Researcher: The target is ketohydroxyglutarate aldolase from Pseudonocardiaceae, possibly just one domain of it: MDKVVVSVADDSLSQLTAVVAALREAGLEVDDVLEALGMVTGSIAPEALGTLKDVPGVADVERQRVLRLPPS

The starting antibody Fv, numbered sequentially along each chain, is: VH: EVKLVESGGGLVKPGGSLKLSCAASGFTFEVYQMSWVRQTADKRLEWVASIDMFDKLGYSGSVKGRFTISRDIARNILYLQMSSLRSEDTAMYYCARRGFTGFALDYWGQGTLVTVSA VL: DVVVTQTPLSLPVSLGDQASISCRSSQSLLDSNGDTLLEWYLQKPGQSPKLLIYKASNRASGVPDRFSGSGSGTDFTLKISRVEAEDLGVYYCFQSLQQPYTFGGGTKLEIK

The two are predicted to dock like this:
Amino acid sequence: MDKVVVSVADDSLSQLTAVVAALREAGLEVDDVLEALGMVTGSIAPEALGTLKDVPGVADVERQRVLRLPPS
Amino acid sequence: EVKLVESGGGLVKPGGSLKLSCAASGFTFEVYQMSWVRQTADKRLEWVASIDMFDKLGYSGSVKGRFTISRDIARNILYLQMSSLRSEDTAMYYCARRGFTGFALDYWGQGTLVTVSA
Amino acid sequence: DVVVTQTPLSLPVSLGDQASISCRSSQSLLDSNGDTLLEWYLQKPGQSPKLLIYKASNRASGVPDRFSGSGSGTDFTLKISRVEAEDLGVYYCFQSLQQPYTFGGGTKLEIK
């Protein structure tokens, strides 16, 4: 399982709940939804990482290895 | 299990209207892009219309202005409202789900037959 | 519109043979993420189409490894290394790069 940070596109933030549901359907185990930052953190199987990039409303997906997420 | 069941096909005269339904179950319907694909008697496949999780619509040129794709999230139903039907619209109409992996049509229903004949 | 052209239209084979089906697009199917948006579907007699290959070369879940997809840009190939009776039907390639999304005309795989 890889730790990831998913950035939600600005034009999709009004539908963040739906984007989070889509991320779960794509295999993301959601840890936190950082609504003010437009970010979703969680864990995913390495072979499914590319699937997150195809989810509508996703701007970017970053693997968390040497960076820390904002404090929660 | 993912399940898609089309209905509403039938025999209709040219210029007529027909509304197709696709009942979906076994997945979070709201977040998947849904499509209609049709197959004519010569076995050719044609993408007809799509609707995504944001209600962004797409239509093939052959049906644009005549067909309307819509969905009812509360009931998990995809619709295709067909108007100004022509004989070339005669086909088996499939409901298909576009999965997240590669945006491929990973599940298809069994289809509903529409026949447009005078 | 992107046109995808399949050859051959009919492919008679003996069981155990290798089969090869070609799909050619009128323009590159490479997207901005480096993915090639070309899919292969099989429709067996009396059934709905079923996904075999996505992104040109990836087998869908449950698809035997005797099926392989290859190619990039505009030229694509589906190979079946050892044809079995359950592989018979019509094969379609499909581009999902840009609307209108388009299917190839189909290739009927049949026993000679």

Modeller: Every structure and outcome here is computed, with no measurement behind it.

Researcher: What does H:p.Val31Ile do? H:Val31, in CDR-H1, rests against the target's Ala21, Ala22 and Glu25.

Modeller: It comes out level in the prediction, so the starting design remains the reference. Isoleucine also reaches target Ala18, but amid other shifts H:Thr28 loses its hydrogen bond to target Glu25. Gains and losses may cancel.

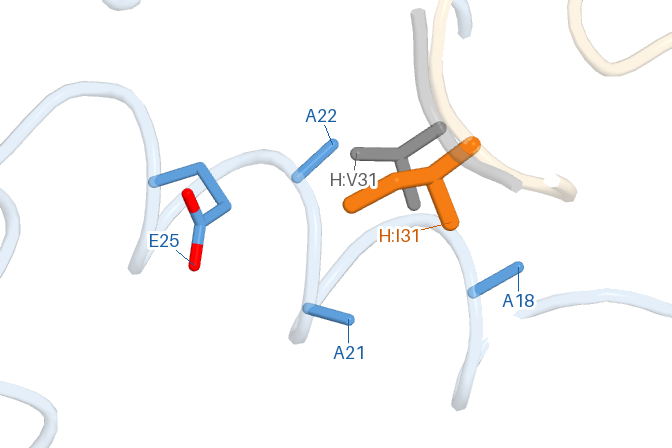
H:p.Val31Ile beside target Ala18, Ala21, Ala22 and Glu25, with the old side chain gray, the new one orange and target residues blue. Throughout, dashed lines are the polar contacts of just the one model drawn; the text follows the consensus of the predictions, so the two can differ.

Researcher: And H:p.Phe100Val? That CDR-H3 ring touches target Ala22, Glu25, Ala26, Val55 and Pro56.

Modeller: The variant falls behind in the prediction and has no dependable pose. Valine is probably too short to span this mostly nonpolar patch.

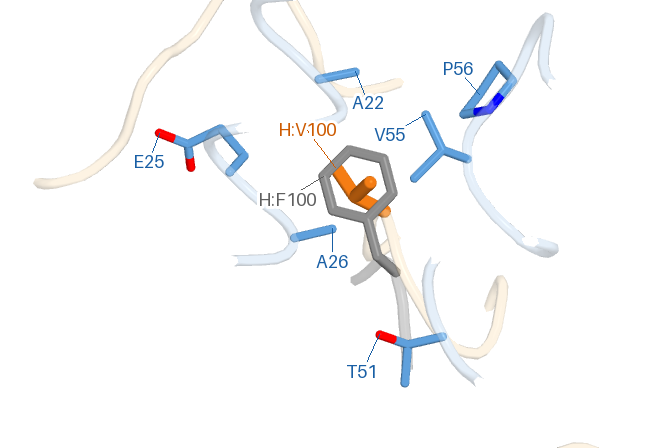
H:p.Phe100Val with target Ala22, Glu25, Ala26, Thr51, Val55 and Pro56.

Researcher: Take H:p.Thr28Arg/H:p.Met53Leu/H:p.Phe54Ala. H:Thr28 hydrogen-bonds to target Glu25. In CDR-H2, H:Met53 meets target Ala18, Val19, Ala22 and Pro56, while H:Phe54 covers Gln15, Val19, Pro56 and Gly57.

Modeller: Together they come out far behind, with no reliable placement predicted. Losing a large ring could be costly, but this variant cannot separate the three substitutions.

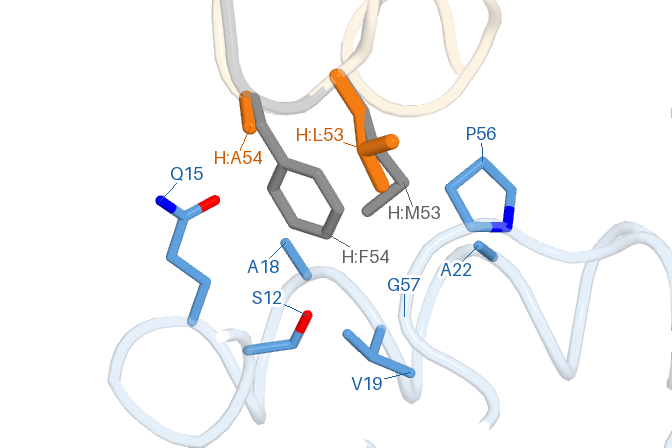
H:p.Met53Leu/H:p.Phe54Ala laid onto the reference pose, near target Ala18, Val19, Ala22 and Pro56.

Researcher: What about H:p.Met53Val alone, at that contact with target Ala18, Val19, Ala22 and Pro56?

Modeller: The prediction puts it far behind and leaves its pose uncertain. Valine is nonpolar too, but being short and branched next to the backbone, it may lack the reach.

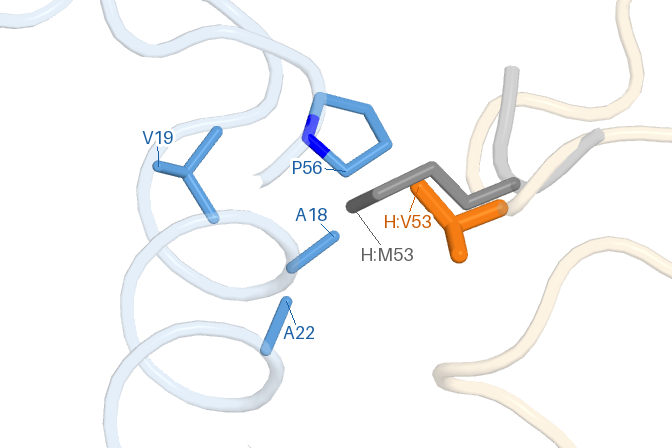
H:p.Met53Val with target Ala18, Val19, Ala22 and Pro56.

Researcher: And H:p.Met53Leu, replacing the same methionine on the same patch?

Modeller: That comes out ahead in the prediction and becomes the reference. Leucine keeps only the contact with target Pro56, while H:Thr101 gains a hydrogen bond to target Thr51. Longer than valine and less flexible than methionine, it may seat the loops better. This also points to the other two substitutions as the trouble in the earlier triple.

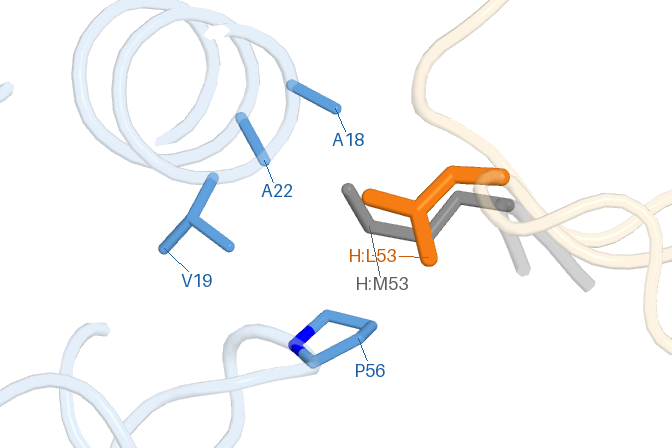
H:p.Met53Leu with target Ala18, Val19, Ala22 and Pro56.

Researcher: With H:Leu53 now against target Pro56, how does H:p.Leu53Thr fare?

Modeller: It lands far behind, without a trustworthy predicted pose. Threonine has roughly valine's shape and adds a hydroxyl, which supports the idea that this site needs a longer nonpolar chain.

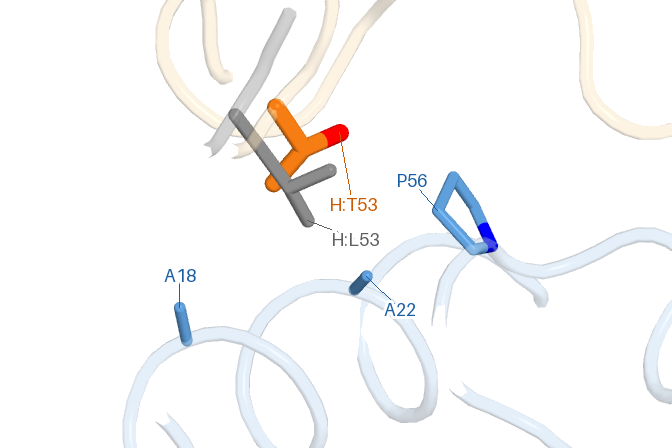
H:p.Leu53Thr with target Ala18, Ala22 and Pro56.

Researcher: What happens with H:p.Phe100Asp, where the ring lies across target Ala22, Glu25, Ala26, Val55 and Pro56?

Modeller: In the prediction it drops far behind, and no convincing complex emerges. Like valine, aspartate gives up the broad ring. It would also put a negative charge on a largely nonpolar surface beside target Glu25.

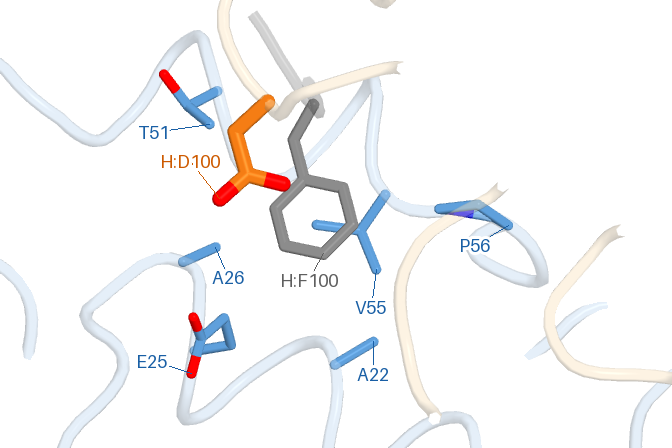
H:p.Phe100Asp laid onto the reference pose, with target Ala22, Glu25, Ala26, Thr51, Val55 and Pro56.

Researcher: H:Phe27 only grazes target Glu25. What does H:p.Phe27Asn give?

Modeller: A variant far behind in the prediction. Asparagine still grazes that glutamate, but neighbouring H:Thr28 loses its packing and hydrogen bonds to it, including one from the backbone. A phenylalanine here commonly supports CDR-H1 from within, so a small polar residue may let the loop shift.

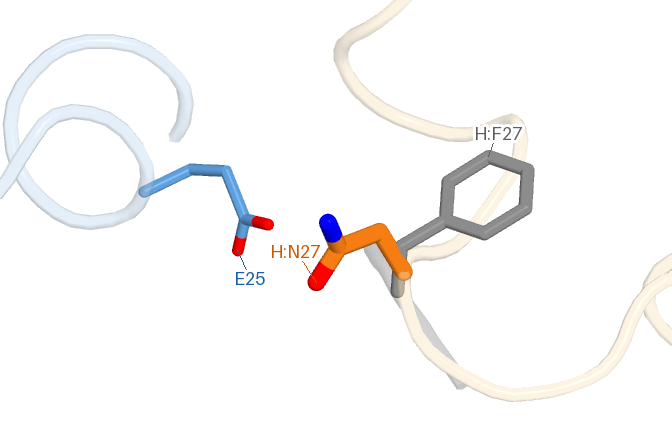
H:p.Phe27Asn with target Glu25.

Researcher: Consider H:p.Val31Glu/H:p.Phe54Leu/L:p.Asp35Glu. H:Val31 touches target Ala21, Ala22 and Glu25, and H:Phe54 touches Gln15, Val19 and Pro56. L:Asp35 forms a salt bridge with target Lys53 and sits near the like-charged Asp54.

Modeller: The set comes out far behind, and the prediction cannot place it reliably. A new acid near target Glu25, a lost ring and a longer acid near target Asp54 are all plausible causes, and none is isolated.

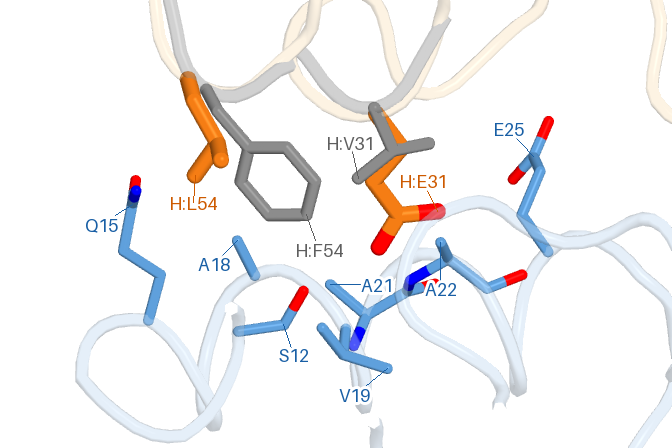
H:p.Val31Glu/H:p.Phe54Leu laid onto the reference pose, near target Gln15, Val19, Ala21, Ala22 and Glu25.

Researcher: What of H:p.Phe54Ser by itself, at the contact with target Gln15, Val19 and Pro56?

Modeller: It finishes far behind in the prediction, with no settled pose. Serine is small and polar, and would leave the valine and proline uncovered. The ring itself seems to matter, which fits both earlier combinations that removed it.

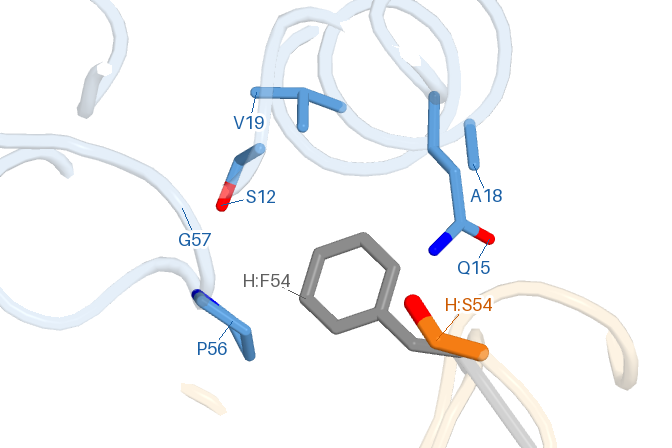
H:p.Phe54Ser laid onto the reference pose, with target Ser12, Gln15, Ala18, Val19, Pro56 and Gly57.

Researcher: How about H:p.Asp55Asn/H:p.Leu57Ile/L:p.Gln99Lys? None of those residues touches the target consistently.

Modeller: The prediction places this variant ahead, and all three substitutions enter the reference. The new residues make no steady contact either, so contacts don't explain it. A more positive binder might suit this acidic target, or the loops may settle differently, but no single substitution can take the credit.

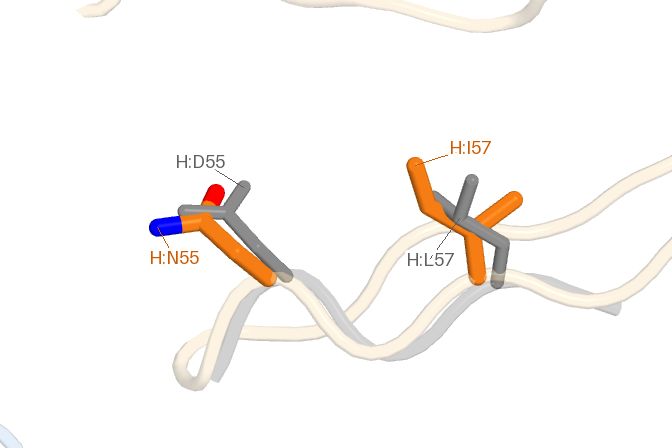
H:p.Asp55Asn/H:p.Leu57Ile, with no target residue close enough to be drawn.

Researcher: Back at H:Phe27, which just brushes target Glu25, what does H:p.Phe27Ile do?

Modeller: It comes out behind in the prediction and is not kept. The faint contact is unchanged, so the cause is presumably within the binder. Isoleucine may replace the ring's support better than asparagine does, yet only partly.

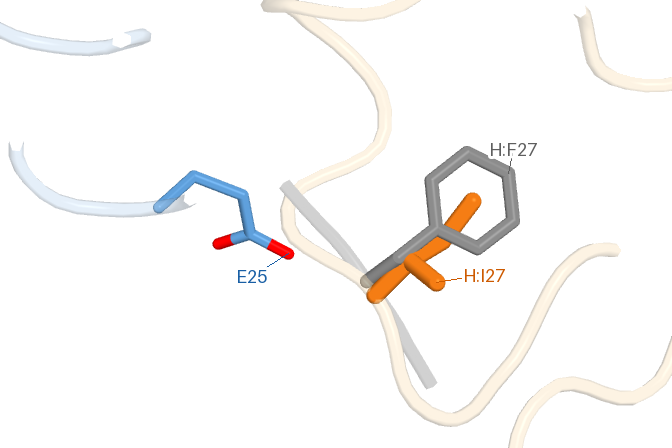
H:p.Phe27Ile with target Glu25.

Researcher: And H:p.Phe103Lys? This CDR-H3 ring lies against target Asp54.

Modeller: Lysine comes out ahead in the prediction and is carried forward. It still leans on that aspartate, though no salt bridge appears. A polar side chain may be a better neighbour for the carboxylate than a bulky hydrophobic ring.

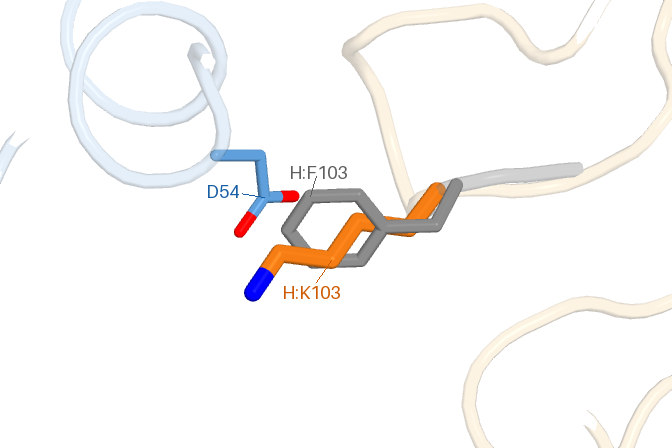
H:p.Phe103Lys with target Asp54.

Researcher: What about H:p.Tyr32Asn/H:p.Phe54Tyr/H:p.Phe100Tyr? H:Tyr32 hydrogen-bonds to target Glu25. H:Phe54 now covers target Gln15, Ala18, Val19, Pro56 and Gly57, and H:Phe100 covers Ala22, Glu25, Ala26, Thr51, Val55 and Pro56.

Modeller: That combination trails far behind and lacks a credible predicted pose. Asparagine may not reach the glutamate, and the added hydroxyls may fit poorly on nonpolar surfaces. Their separate effects are unknown.

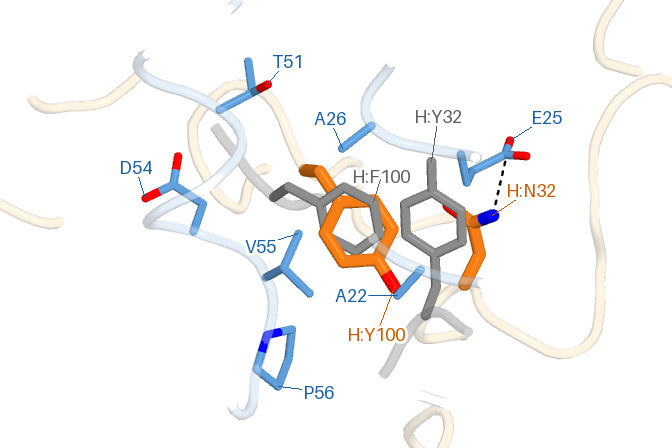
H:p.Tyr32Asn/H:p.Phe100Tyr near target Ala22, Glu25, Ala26, Thr51, Val55 and Pro56.

Researcher: With H:Lys103 resting on target Asp54, what follows from H:p.Lys103Ser?

Modeller: The two are about even in the prediction, and the reference keeps lysine. Serine hardly reaches the aspartate. That suggests the earlier gain owes more to removing phenylalanine than to adding a positive charge.

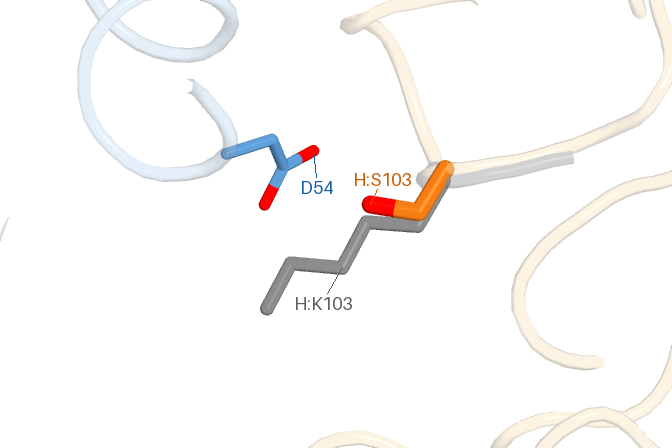
H:p.Lys103Ser with target Asp54.

Researcher: And H:p.Leu53Tyr? The leucine currently touches target Ala18 and Pro56.

Modeller: It comes out far behind in the prediction. Tyrosine keeps both contacts, adds target Ala22 and hydrogen-bonds to the backbone of Pro56. Meanwhile H:Phe54 loses target Ala18 and picks up Ser12. The larger side chain may push its neighbour out of place, so extra contacts need not mean a better fit.

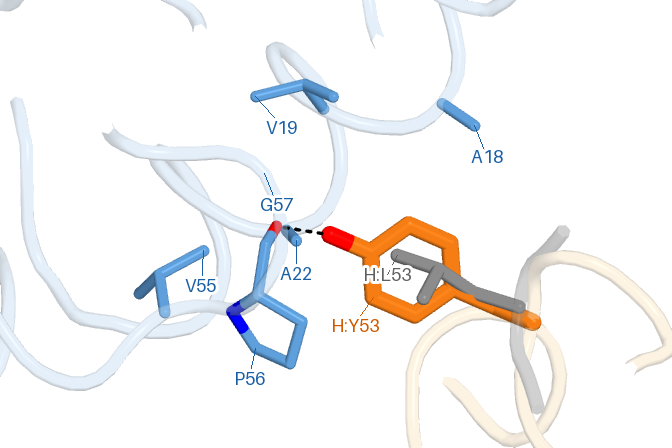
H:p.Leu53Tyr with target Ala18, Val19, Ala22, Val55, Pro56 and Gly57.

Researcher: Which design is best overall?

Modeller: The one carrying H:p.Met53Leu/H:p.Asp55Asn/H:p.Leu57Ile/H:p.Phe103Lys/L:p.Gln99Lys. It comes out far ahead of the start in the prediction, with a confidently modelled interface. Its sequence is: VH: EVKLVESGGGLVKPGGSLKLSCAASGFTFEVYQMSWVRQTADKRLEWVASIDLFNKIGYSGSVKGRFTISRDIARNILYLQMSSLRSEDTAMYYCARRGFTGKALDYWGQGTLVTVSA VL: DVVVTQTPLSLPVSLGDQASISCRSSQSLLDSNGDTLLEWYLQKPGQSPKLLIYKASNRASGVPDRFSGSGSGTDFTLKISRVEAEDLGVYYCFQSLQKPYTFGGGTKLEIK

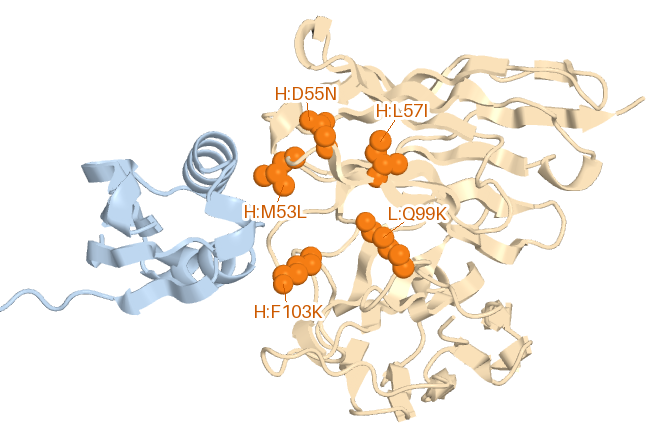
The whole final complex, with the target pale blue, the binder pale orange and side chains that differ from the start as orange spheres.

Researcher: So what does this target want from a binder?

Modeller: The predictions favor phenylalanines at H:54 and H:100, covering the mostly nonpolar surface from target Ala18 to Ala26 and around Pro56. Beside them, H:53 suits a medium-length nonpolar chain, with leucine the best of those tried. Valine or isoleucine serves at H:31. Target Glu25 takes hydrogen bonds from H:Thr28 and H:Tyr32, in a loop that H:Phe27 probably supports.

At the other edge, H:Thr101 hydrogen-bonds to target Thr51, while target Asp54 takes a backbone hydrogen bond from H:Gly102 and a salt bridge from L:Lys55. Nearby H:103 favors a polar residue, whether lysine or serine.

The predictions argue against trading the rings at H:27, H:54 or H:100 for smaller side chains, against short branched residues or tyrosine at H:53, and probably against new acids beside target Glu25.